Engineer: The target is a bacterial 4Fe-4S ferredoxin-type domain-containing protein. Its site is a patch of strands bordered by loops and a helical stretch, and the starting design is a 65-residue minibinder.

Target: MEKQGLLIDYEFCTGCHSCEVACKQEHEYPAGKWGIKVNEFTQQISEKRMEITYLPFPTDLCNLCHQRTSHGELPACVKHCQAACMTFGNITDLVASMVKKPKMVLFSPK

Starting binder: SEEDLKRIVREIAEEVLGKDVEIEEYPLSEGILFKVASKKGNYIYLGFSEEIDEEVVREILEALR

Co-folded model of the target and the binder:
């Protein structure tokens, strides 16, 4: 089977946390456990400018939502992303997409 | 470990893109975000939490070549 991953266009992520909730509900994770968690980090883009970035980051618990994707369904986080900033697919296709745009991050959880 | 992730990414990036590759590492609570830039000016972000599939990393970085 081809390796699959999650491509996140963080330019459009609003930090809404819908992906965290959807993942928790899909996998019934208890409090304090996350399959994907929104990170906030600050990048200094010039001497006087700072940019705050929200990045949904799959944790070590993420299995690319195998219970859904094995049946042709999208990962819960992808389905519920309000900004539609996440794409699931095989690594080859995702890489082709990300080299065309800045501010994309590719994850390949095991 | 974080040090293993950093080492593997650097080793593969240097293998694919050359020793002058530029790598930035952003440790986050869930893992490490890597920015890998070629000398051509193209760059890509990669995120890993615990383990790296070296074949996947190589395939991704070959797109920057």
């Amino acid at each position: 089977m081809e390796k699959q991953g999650l491509l996140i266009d963080y330019e459009f992520c609003t930090g809404c946390h819908s992906c965290e909730v959807a993942c928790k509900q899909e996998h019934e994770y208890p409090a304090g456990k996350w399959g994907i968690k929104v990170n906030e980090f600050t990048q200094q883009i010039s001497e006087k400018r700072m940019e705050i970035t929200y990045l949904p980051f799959p944790t070590d618990l993420c299995n690319l939502c195998h219970q859904r994707t094995s049946h042709g369904e999208l990962p819960a986080c992808v389905k519920h992303c309000q900004a539609a900033c996440m794409t699931f697919g095989n690594i080859t296709d995702l890489v082709a997409s990300m080299v065309k745009k800045p501010k994309m991050v590719l994850f390949s959880p095991k | 470990s974080e040090e293993d992730l950093k080492r593997i990414v650097r080793e593969i990036a240097e293998e694919v893109l050359g020793k002058d590759v530029e790598i930035e590492e952003y440790p986050l609570s869930e893992g490490i975000l890597f920015k890998v830039a070629s000398k051509k000016g193209n760059y890509i972000y990669l995120g890993f939490s615990e383990e790296i599939d070296e074949e996947v990393v190589r395939e991704i970085l070959e797109a920057l070549r």

Analyst: All structures and outcomes here are computed predictions, not measurements. Each candidate is built on the baseline, the best design so far, and replaces it only by improving on it.

Engineer: What happens with L33E in the binder's second strand and I44V in its third?

Analyst: The pair is expected to reduce affinity sharply. Binder L33 lies against target F41, L55 and V105, and binder I44 against target M98, but the candidate cannot be placed reliably. Burying a charge among hydrophobic residues is a plausible cause, though neither substitution is isolated.

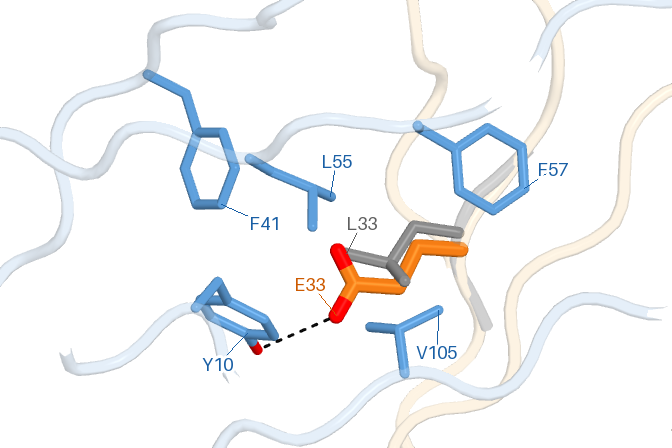
L33E near target F41, L55 and V105, with the old side chain gray, the new one orange and target residues blue. The close-ups each come from a single predicted structure, whose polar contacts are dashed; the discussion ignores those that don't recur across predictions.

Engineer: And I44V with the loop substitution E30Q?

Analyst: That is expected to reduce affinity. Binder E30 hydrogen-bonds to target N39 and touches K37, F57 and T59; afterward, the binding arrangement is uncertain. Removing the charge near target K37 may matter, as may shortening binder I44.

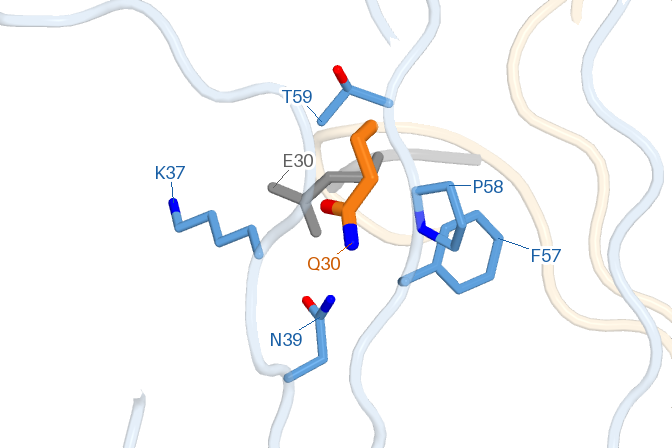
E30Q near target K37, N39, F57 and T59.

Engineer: What about L28I in the first strand, with E51V in a loop?

Analyst: Reduced affinity is expected. Binder L28 meets target N39, F41 and F57, while binder E51 forms a salt bridge with target K110. No dependable placement remains. Valine cannot form that bridge, and isoleucine's earlier branching may fit less well.

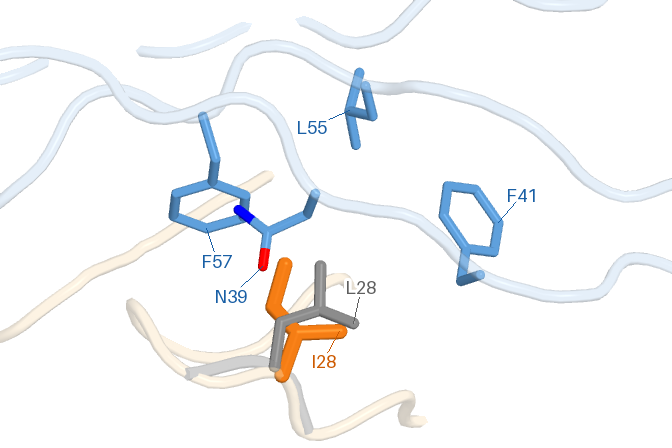
L28I near target N39, F41, L55 and F57.

Engineer: How does I60E, in the second helix, fare?

Analyst: On its own, it is expected to reduce affinity greatly. Binder I60 nestles among target I91, V95 and L106, and with glutamate the complex becomes uncertain. That hydrophobic patch probably cannot repay the cost of stripping water from a carboxylate.

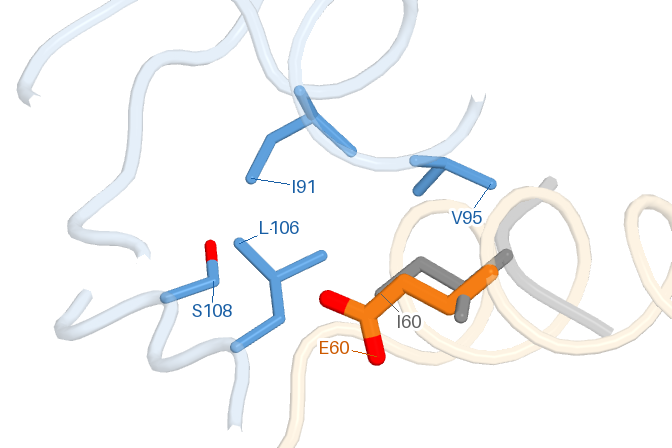
I60E near target I91, V95 and L106.

Engineer: What does Y45N do in the third strand?

Analyst: It is expected to enhance affinity, and it enters the baseline. Asparagine gives up tyrosine's contact with target Y10, keeps the V105 contact and backbone pairing with L106, and adds hydrogen bonds to the target backbone at P102 and M104. Binder K35 also gains a hydrogen bond to target Y10. The short amide seems well suited to securing the strand's edge.

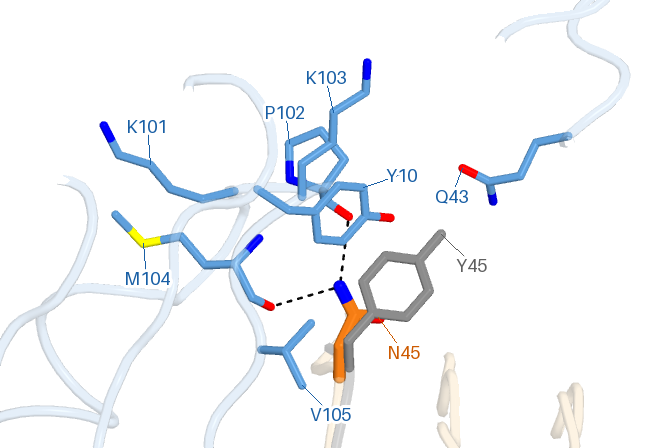
Y45N near target Y10, P102, M104 and V105.

Engineer: And E59L in the second helix?

Analyst: Expected affinity is essentially unchanged, so E59 stays. The glutamate only grazes target T92, whereas leucine rests against I91 and T92. Binder S49 gains a hydrogen bond to the target's D60 backbone, but binder K35 and L46 lose contacts with target Y10 and L106, respectively, perhaps cancelling the gains.

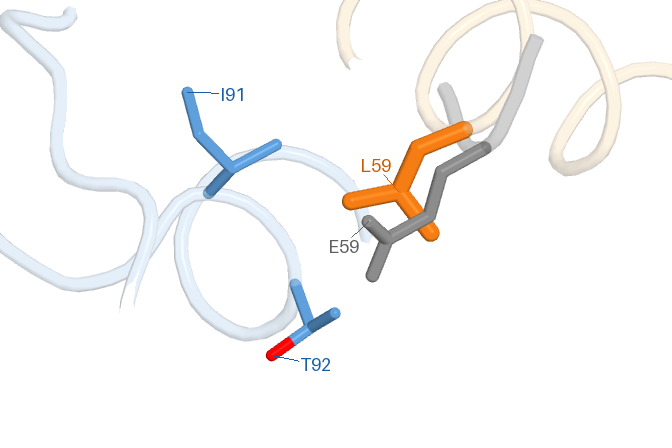
E59L near target I91 and T92.

Engineer: Suppose G31M, in the second strand, comes with I44Y?

Analyst: Together they are expected to reduce affinity. Binder G31 skims target F57, and binder I44 now touches target V95 and M98. The larger replacements could crowd the interface, but there is no trustworthy complex to confirm it.

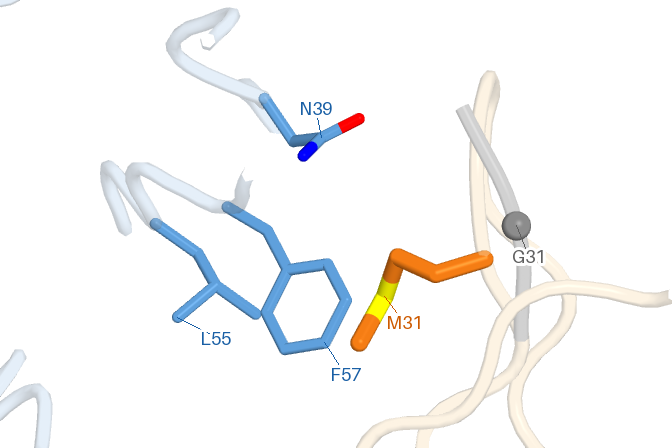
G31M near target N39, L55 and F57.

Engineer: How about Y26F, L28I, E30R and I60V together?

Analyst: This candidate is expected to reduce affinity. On the target, F26 loses a faint contact with Q43, I28 loses F41, R30 keeps only T59, and V60 keeps only V95. The interface thins in several places, so no single substitution takes the blame.

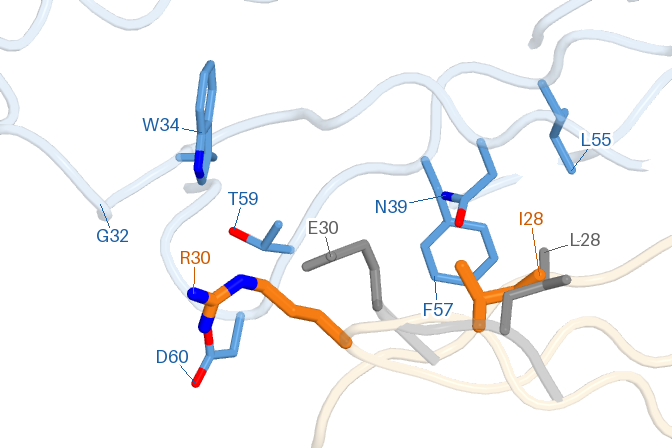
L28I and E30R near target N39, F57 and T59.

Engineer: What comes of I44P?

Analyst: Proline is expected to reduce affinity. The binder shifts, and its residue 44 trades target V95 and M98 for V99. Despite some new contacts, binder E30 loses target K37 and F57, and binder L33 loses target V105. Proline's constrained backbone may distort the pairing strand.

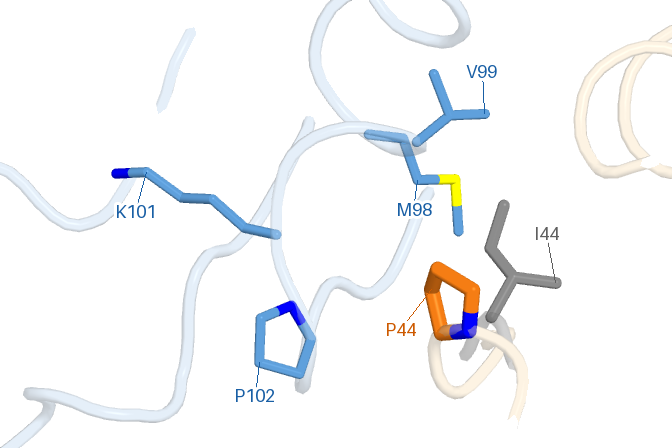
I44P near target M98 and V99, with the old binder laid onto the new pose.

Engineer: And Y26Q, L28I, N42A and N45I?

Analyst: A large reduction in affinity is expected. The binder has no credible placement, and isoleucine cannot make binder N45's side-chain hydrogen bonds to target P102 and M104. Binder Y26 and N42 have little contact to lose, but altering L28 beside target F41 may contribute.

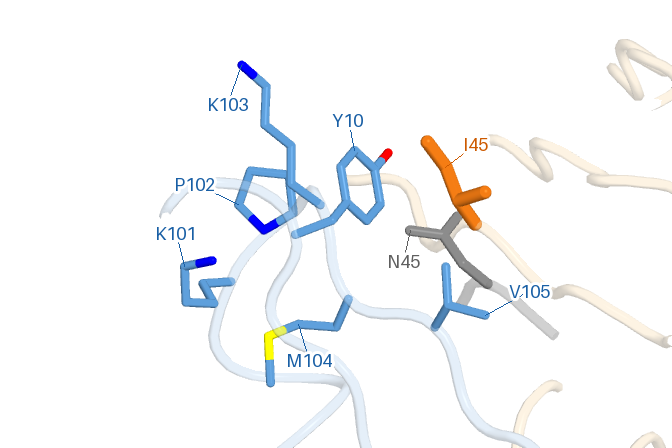
N45I near target P102, M104 and V105.

Engineer: What if I44M accompanies N45D?

Analyst: Affinity is expected to hold about level, so the baseline stands. Binder M44 keeps target M98 but not V95. Binder D45 retains the strand pairing and hydrogen-bonds to target Y10 instead of P102 and M104, suggesting that another short polar residue can serve here.

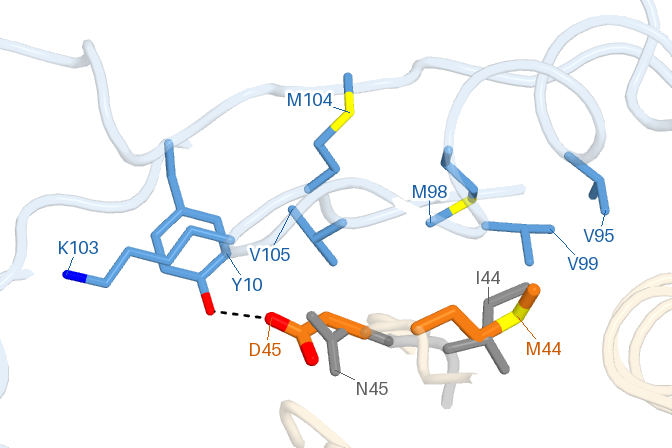
N45D and I44M near target Y10, M98 and V105.

Engineer: How do L28V, G47I, S49H and E51S fare?

Analyst: They are expected to reduce affinity severely. In the baseline, binder G47 pairs with the backbone of target L106, and binder S49 touches target T59; the candidate has no reliable fit. Added bulk could obstruct that close approach, while the other substitutions shorten binder L28 and remove the charge facing target K110.

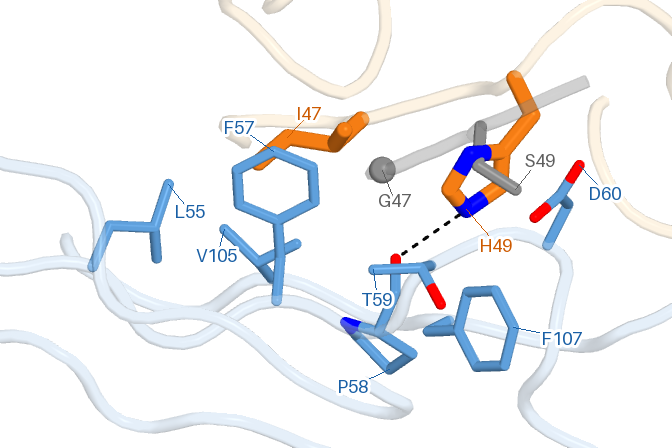
S49H and G47I near target F57, T59, D60 and F107.

Engineer: Does V56I, in the second helix, change anything?

Analyst: No appreciable change in affinity is expected, and V56 stays. Either side chain touches target K3, so the extra carbon apparently finds no new partner.

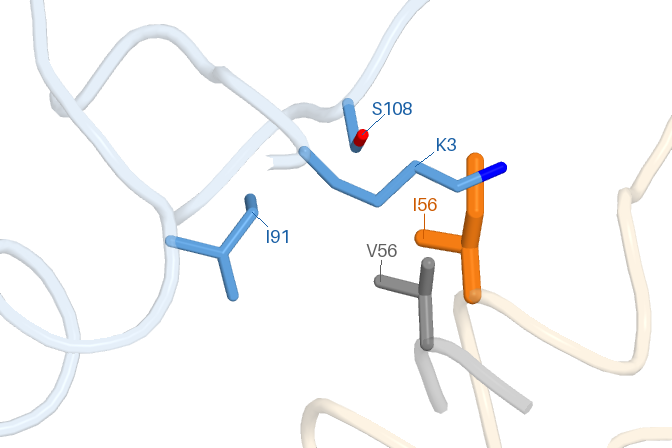
V56I near target K3, I91 and S108.

Engineer: What about L33A with N45Y?

Analyst: That combination is expected to reduce affinity greatly. Binder L33 reaches target L55 and V105, which alanine is probably too short to do, and tyrosine undoes the earlier gain at binder position 45. The resulting complex is too uncertain to read new contacts from.

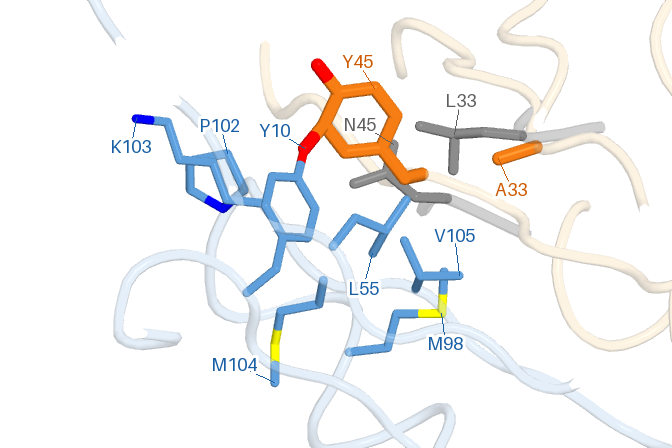
N45Y and L33A near target Y10, L55, P102 and V105.

Engineer: And L28F with L33I?

Analyst: Enhanced affinity is expected, and both join the baseline. Binder F28 keeps target N39, F41 and F57 and adds L55, while binder I33 exchanges target L55 for F57 and keeps V105. Together they may cover this hydrophobic face better, outweighing hydrogen bonds lost elsewhere.

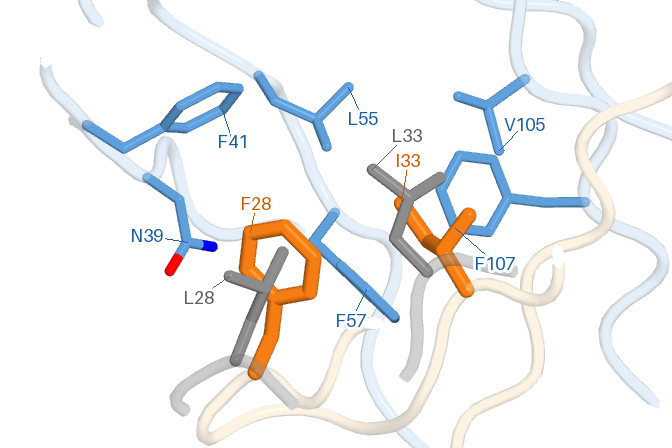
L28F and L33I near target F41, L55, F57 and V105.

Engineer: What follows from E50K in a loop and A63F in the second helix?

Analyst: They are expected to enhance affinity, and both carry forward. Binder E50 puts a negative charge beside target D60, whereas lysine forms a salt bridge with it. Binder A63 scarcely reaches target V95, whereas phenylalanine lies against V95 and A96. Either change could supply the gain.

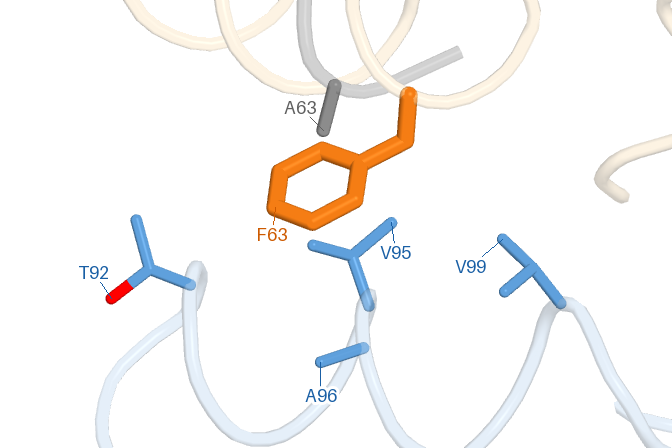
A63F near target T92, V95, A96 and V99.

Engineer: How about Y26L, Y43F, F48Y and S49A?

Analyst: This set is expected to enhance affinity and becomes the baseline. Binder Y48's new hydroxyl allows a hydrogen bond to target S108, binder F43 settles against target P102, and binder A49 keeps target T59 and D60. However, binder L26 loses target F41 and Q43, and binder K50's salt bridge disappears, so the contacts only partly explain the result.

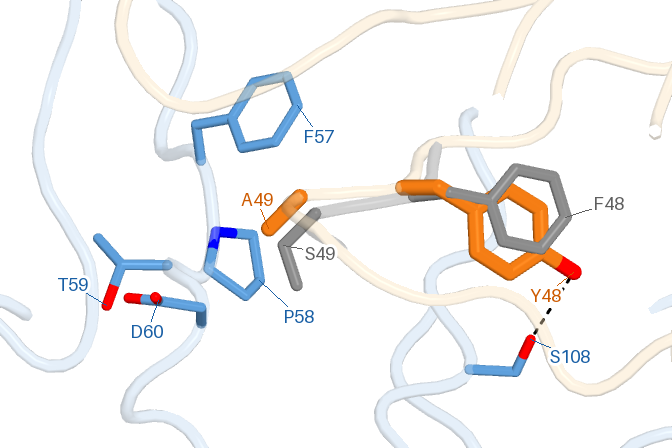
S49A and F48Y near target T59, D60 and S108.

Engineer: And I52P in the loop with E54P in the second helix?

Analyst: Expected affinity stays about the same, and neither is kept. These binder positions make no lasting target contact before or after, which may be why they tolerate proline.

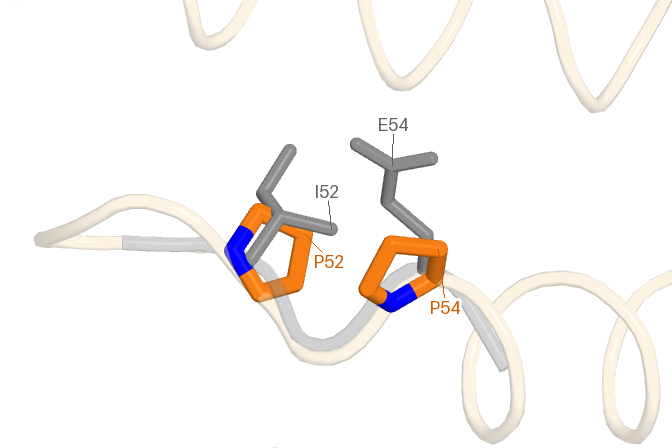
I52P and E54P, with no target residue close enough to be drawn.

Engineer: Which design is best overall?

Analyst: The one carrying Y26L, L28F, L33I, Y43F, Y45N, F48Y, S49A, E50K and A63F. Its interface is modelled with confidence, and its predicted affinity is far above that of the start.

Final binder: SEEDLKRIVREIAEEVLGKDVEIEELPFSEGIIFKVASKKGNFINLGYAKEIDEEVVREILEFLR

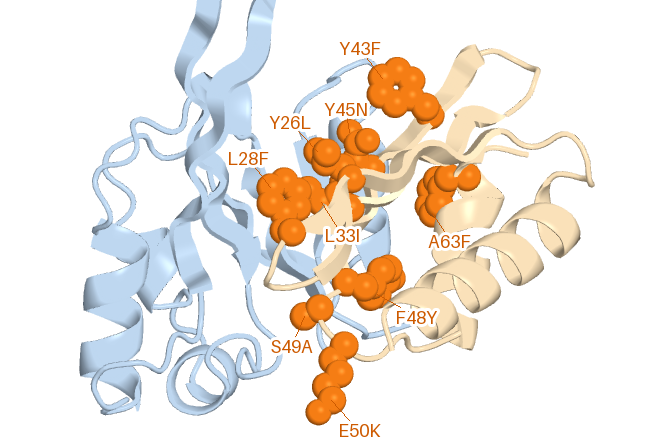
The final complex, with the target pale blue, the binder pale orange and side chains that differ from the start as orange spheres.

Engineer: So what does this target want from a binder?

Analyst: The predictions favor a strand that pairs with target L106 through binder positions 45 and 47, with a short polar side chain such as asparagine at 45. Hydrophobic groups flank it: binder F28 and I33 cover target F41, L55, F57 and V105, while binder I60 and F63 cover target I91, T92, V95 and L106. At the rim, the favored design places binder E30 by target K37 and N39, binder Y48 by target S108, binder D53 by target K3, and lysine rather than glutamate by target D60.

They argue most directly against glutamate at binder position 60 and proline at 44. Charge or a very small residue at 33, and bulk at 31, 47 or 49, also look unfavorable, though that evidence comes only from combined substitutions.